Nanobody variants against a gammaproteobacterial dihydrofolate reductase

Target, dihydrofolate reductase: MSIALIYARSRNYCIGVDGDLPWRLPAEFAFFKQTTLGSAVIMGRKSYEDHNSELPDRLNIVVTRQPDYTPVPGVRVADSLVAALALARDQGKPVFVIGGVGLFREAMPLADTVFETIVEADIEGDTFVDAFDFSGWGSERVLQHDVDAKHRYAFTAYRHSRPTSHSSKSR

Starting nanobody, numbered sequentially rather than by an antibody scheme: QVQLQESGGGLVQPGGSLRLSCAASGSSIILYRMGWYRQAPGKQRELVAAISRSGSTRYADSVKGRFTISRDNAKNTVYLQMNSLKPEDTAVYYCTAYKTYEPDEYWGQGTQVTVSS

Co-folded model of the target and the binder:
């Protein structure tokens, strides 16, 4: 089972303001959708509440300890990242952790891949992702988009792959 | 798929007020982040105000303190209260809706606001 993080951040690591994204970038949303289709998407309660909907054609899992939390129909609830990962495994789904900050921190040690979009802006916001250390990882640019009529900011998406060791399976 | 129809535009004197309405159909706005954009002749469209699903608001600097966006989910309607209007506010005003993580964005046909003496 593969485990990935996916997020978009500004140059100054902002990922949110007032419970919303600090930008509207349709091509970045298209990249997100295309990358996560057919997977399990795992999110914290606050991140789910950014959209309060089932993302189509993906197994949606909200992680919360809040008892009797009732998201919209089709969205599953797990009381921990471990429980969410077990649910995704039982359904044969690769995993994308899509936020928030706490789940990114918790999932980072388990991730084999990180999809990081860097938006070419400095954003005054209230929610920031950690500056994760990708030293020793393989990094590949997978999308670049310039400013245009629908995109106030340029952005570049990277796929960071944890060093693959074929000997790691011998452990 | 949501459809949006603006109303409430018109001609108003400087210092006056208008209230724009955006009636939604086809889907409930509770699923959407909503906004108002405007476009003056020969200019690019610009964000005027946005309101999240939870009711958090943002405003362009040029309208802050004069304009108020609000939503009434029960009526499936978004409002823009525009006070202390200036000639520089003359534009076509568009209501917009989108969901986070979806590239699609929905727009109304626009309503003309003209501020002149």

All structures, contacts and rankings here are computed predictions, with no experiment behind them.

1. Y101->W/P103->D ranked far lower than the starting design, the first template, and gave no reliable pose. In CDR3, Y101 had rested against target F32 and L55, while P103 lay on target F29 and A30 and hydrogen-bonded through its backbone to target R24. Extra bulk or a charge may have disturbed this nonpolar patch.

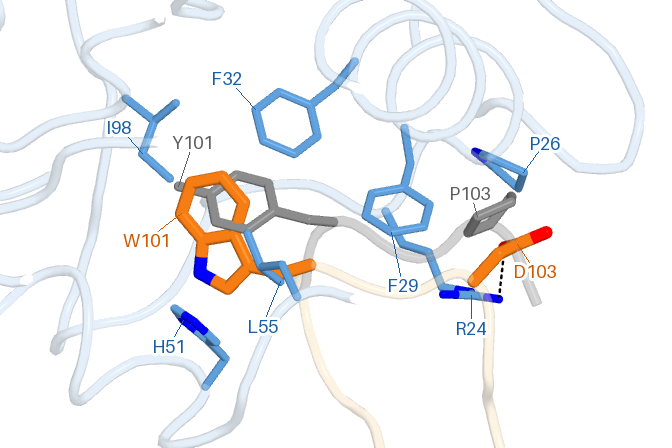
Y101->W/P103->D near target R24, F29, F32 and L55, with old side chains gray, new ones orange and target residues blue. Only one of the repeated predictions is pictured each time, with dashes for its possible hydrogen bonds; the text counts only contacts that most of the models share.

2. R33->M/Y101->F ranked level with the template, which was retained. In CDR1, M33 still touched target D20 but lost arginine's salt bridge to it and its hydrogen bond to the target D50 backbone. F101 kept target F32 and lost L55. Neither the arginine's charge nor the tyrosine's hydroxyl seemed essential.

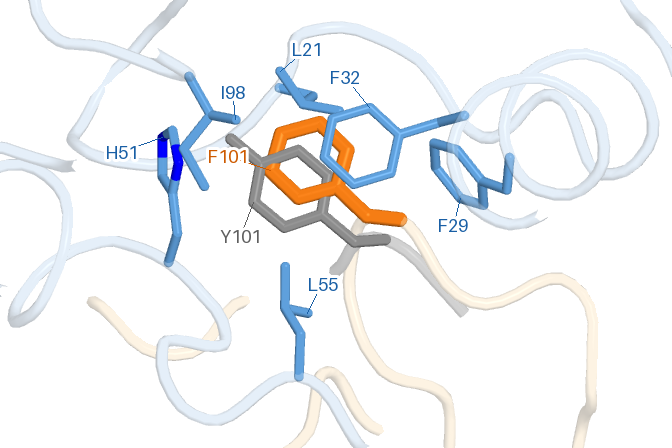
Y101->F with target L21, F29, F32 and L55.

3. S52->Y/R58->Y fell far below the template. These CDR2 residues had only grazed the target, S52 at D20 and R58 at L21 and P22. The mutant could not be placed with confidence; crowding by the new rings was possible, but such light contacts explained little.

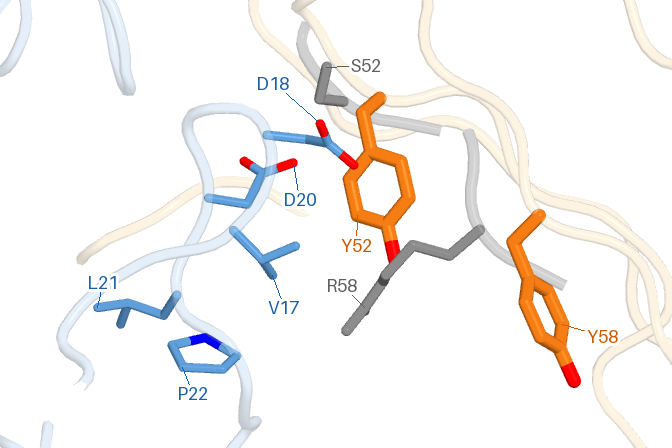
S52->Y/R58->Y beside target D18, D20, L21 and P22.

4. Y98->N/Y101->H also ranked far lower, with no dependable binding mode. CDR3's Y98 had lain against target R24 and F29, and Y101 against target F32 and L55. Smaller, more polar side chains probably covered these surfaces poorly.

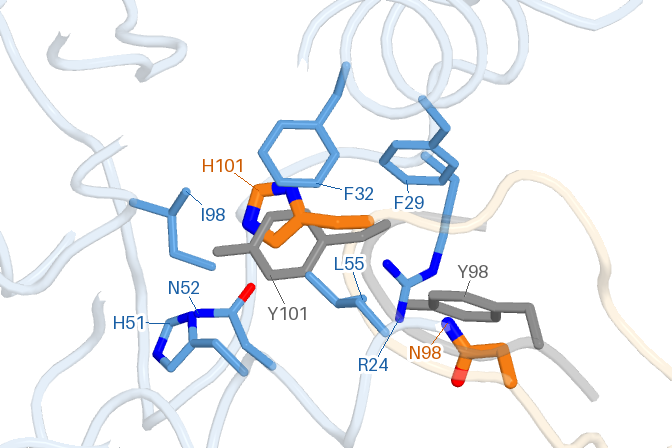
Y98->N/Y101->H near target R24, F29, F32 and L55.

5. R53->N/E102->S ranked lower, and the pose shifted. CDR2's R53 had packed against target H51 and N52 and hydrogen-bonded to the H51 backbone, whereas the shorter N53 merely brushed that region. In CDR3, S102 kept the backbone bond to target R24 but lost the salt bridge to target K33. Binder R58 gained target D18, and P103 left target A30.

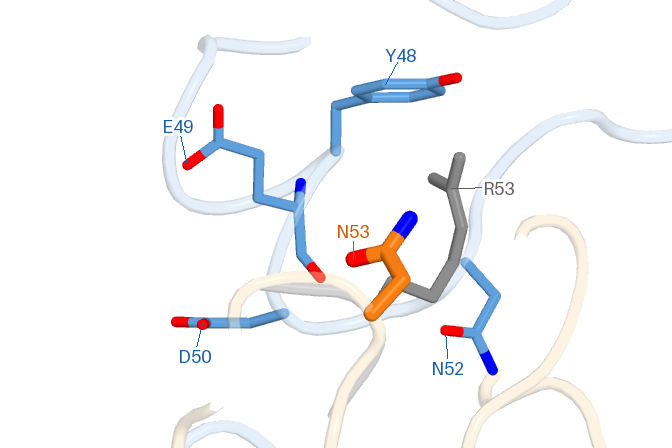
R53->N near target Y48, E49, D50 and N52, with the old binder laid onto the new pose.

6. R53->P/Y101->Q ranked below the template. Proline, lacking arginine's reach and hydrogen-bond donors, only skimmed target E49 and D50. Q101 kept target F32 but traded L55 for N52. Binder R58 again met target D18, which apparently did not compensate.

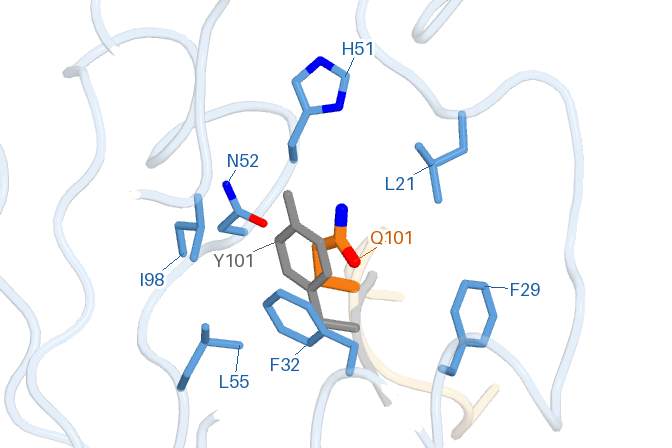
Y101->Q with target F32, H51, N52 and L55.

7. R33->A/R58->S left the ranking about unchanged, and the template stayed. Neither short side chain held a lasting target contact, although binder S52 settled against target D20. As in mutant 2, the salt bridge from R33 to target D20 looked dispensable in the starting design.

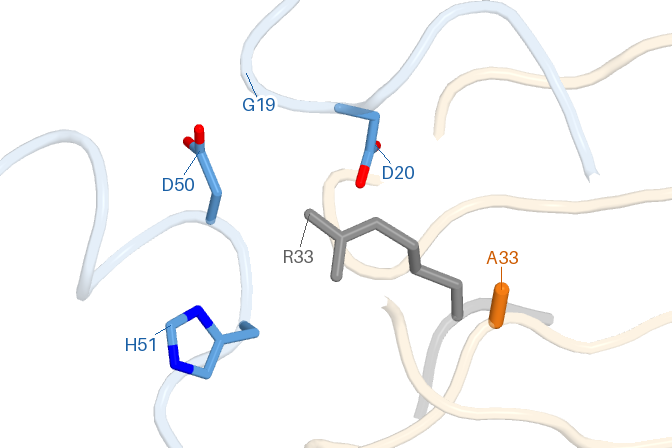
R33->A beside target G19, D20, D50 and H51.

8. E102->L/P103->D ranked far lower and yielded no trustworthy pose. Leucine could not replace glutamate's salt bridge to target K33, and aspartate put a charge where proline had met target F29 and A30. Either could have been responsible.

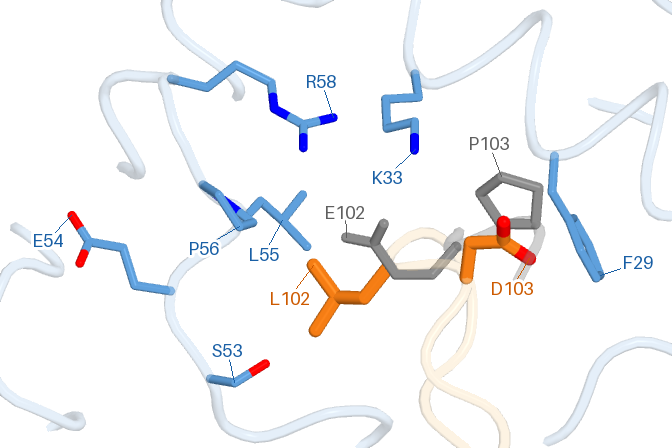
E102->L/P103->D near target F29, K33, L55 and R58.

9. L31->H/S56->R ranked higher and became the template. In CDR1, L31 had made no stable contact, while H31 hydrogen-bonded to target S53. In CDR2, S56 had hardly reached target D18; R56 lay along target D18 and G19 and formed a salt bridge with D50. These acidic neighbors plausibly outweighed repulsion from nearby target K46. Binder R53 also gained the target's Y48 backbone and S53, and the binder T100 backbone bonded to target N52. The two changes' contributions could not be separated.

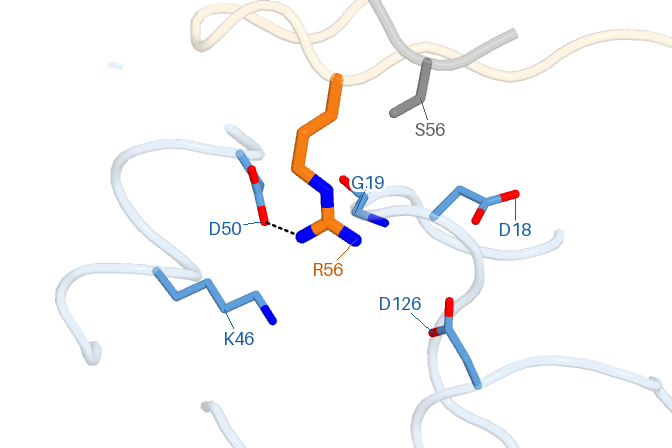
S56->R among target D18, G19, K46, D50 and D126.

10. S52->D/Y98->R ranked far below the new template, with no credible pose. In that template, S52 touched target D50, and Y98 hydrogen-bonded to target D20 while lying against R24. Each change probably brought like charges together: aspartate by target D50, arginine by target R24.

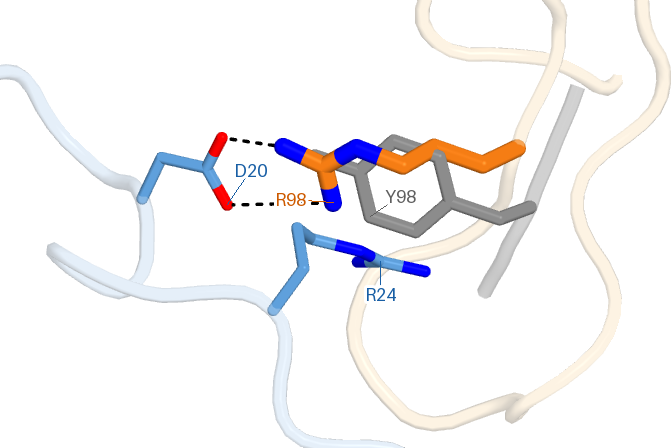
Y98->R next to target D20 and R24.

11. Y101->G/E105->K ranked far lower as well, and its placement was uncertain. Glycine removed the ring that had covered target L21, F32 and L55. Lysine reversed the charge of CDR3's E105, the salt-bridge partner of target R24, likely turning attraction into repulsion.

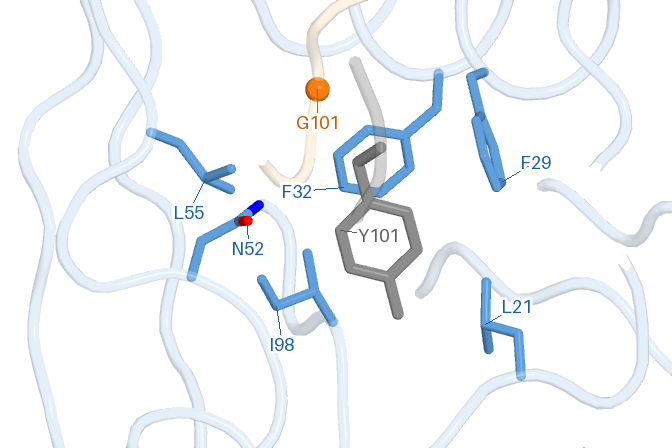
Y101->G near target L21, F29, F32 and L55, with the mutant laid onto the template's pose.

12. E102->F/P103->L dropped far below the template and produced no convincing pose. E102 had formed salt bridges with the target's K33 and R58, which phenylalanine could not do. P103 had fitted against target P26, F29 and A30. Leucine remained nonpolar but lacked the ring that may have shaped CDR3.

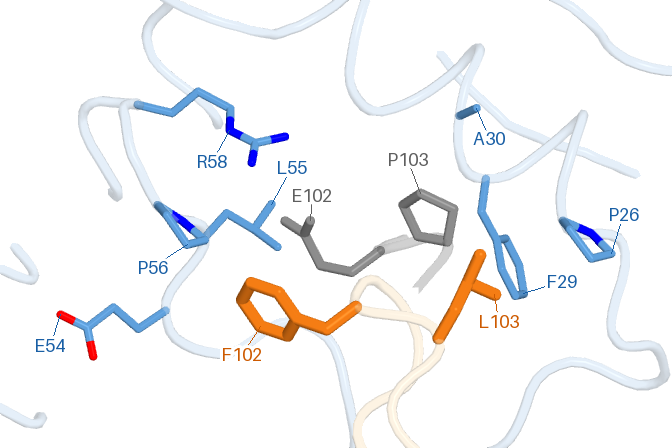
E102->F/P103->L with target P26, F29, A30 and R58.

13. Y98->F/Y101->L ranked lower. F98 stayed on target R24 but, without a hydroxyl, lost the hydrogen bond to target D20. L101 touched target F29 and F32 and gave up L21 and L55, suggesting that greasiness alone did not replace the ring. Binder R33 lost contacts at target G19 and D20, while binder H31 and T100 gained target V72 and the H51 backbone, respectively.

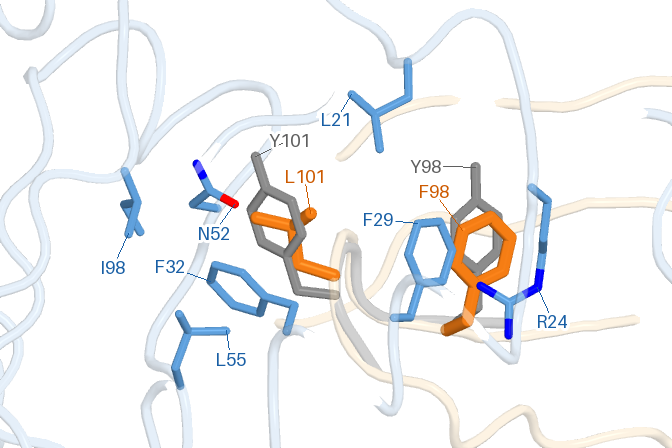
Y98->F/Y101->L with target L21, R24, F29, F32 and L55.

14. R56->H/Y101->V came out lower than the template. H56 still touched target D50 but lost the salt bridge and the contacts with target D18 and G19. V101 reached only target F32, and binder E102 lost its bridge to target K33. New hydrogen bonds, including binder S52 to target D50, seemingly fell short of these losses.

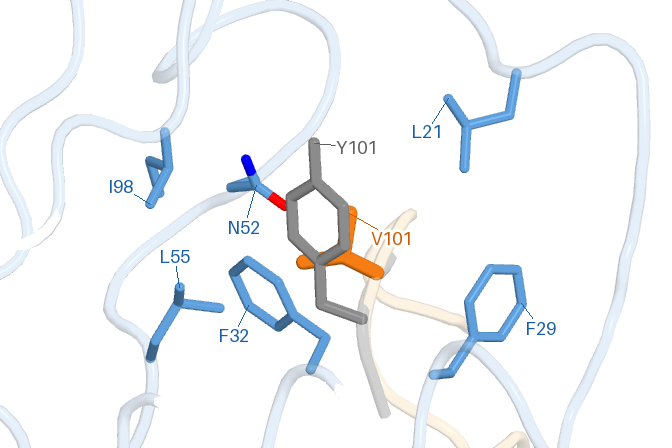
Y101->V near target L21, F32 and L55.

15. R56->S/P103->D ranked far lower and had no well-defined pose. Serine gave up the salt bridge to target D50, and aspartate replaced the proline against target P26, F29 and A30. The starting design had held a pose with S56, so suspicion fell on D103, although it was never tried alone.

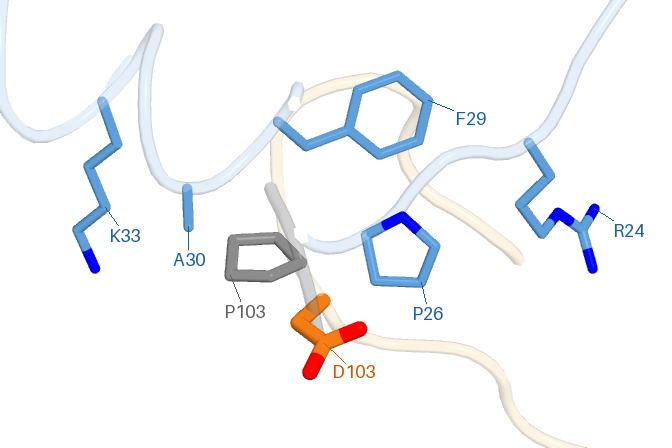
P103->D beside target R24, P26, F29 and A30.

16. A50->V/S52->N, both in CDR2, ranked higher and became the template. V50, like alanine, scarcely met target D20. Binder N52 kept serine's contact with target D50 and added hydrogen bonds to it and to the target G19 backbone. A compact, neutral amide may have suited this acidic spot better than tyrosine or aspartate, though valine's share was unknown. Binder R58 gained a salt bridge to target D20 and Y98 regained target F29, while binder R33 lost its bonds to the target G19 and D50 backbones.

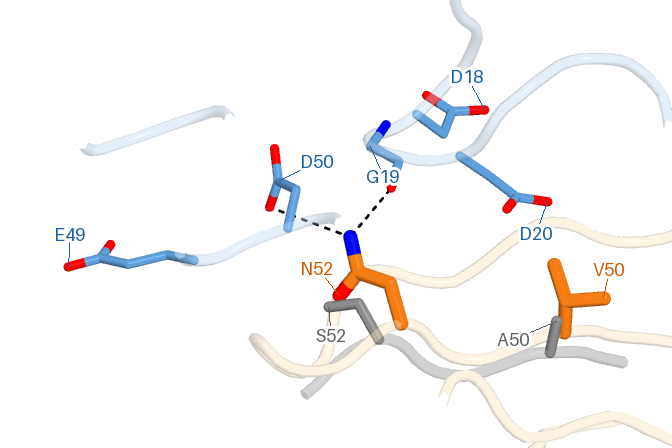
A50->V/S52->N near target G19, D20, E49 and D50.

Mutant 16 was the best overall. It carried L31->H/A50->V/S52->N/S56->R and ranked far higher than the start, with moderate confidence in its predicted interface.

Final nanobody: QVQLQESGGGLVQPGGSLRLSCAASGSSIIHYRMGWYRQAPGKQRELVAVINRSGRTRYADSVKGRFTISRDNAKNTVYLQMNSLKPEDTAVYYCTAYKTYEPDEYWGQGTQVTVSS

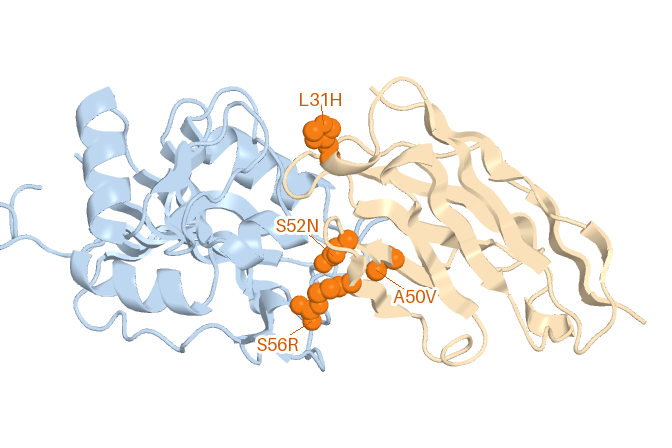
The final complex, with the target pale blue, the binder pale orange and side chains that differ from the start as orange spheres.

The predictions favored hydrogen-bond donors and positive charge facing the target's acidic D18, D20 and D50: asparagine at binder 52 and arginine at 56, alongside V50. They also favored a long R53 reaching the target's Y48 to S53 stretch, and H31 bonding to target S53. Binder R33 and R58 both ended up bridging target D20, but had been replaceable in the starting design.

In CDR3, the predictions favored the original residues: Y98 on target R24 and F29, tyrosine or phenylalanine at 101 against target F32, and P103 by target P26 and A30. Acidic side chains suited the basic sites, with E102 facing target K33 and R58, and E105 facing target R24.

Since changes always came in pairs, the cautions were inferences. The models argued against replacing P103, shortening R53, putting small, aliphatic or strongly polar residues at 101, and removing the acid at 102. They also disfavored tyrosine or aspartate at binder 52, and positive charge at 98 or 105 beside target R24.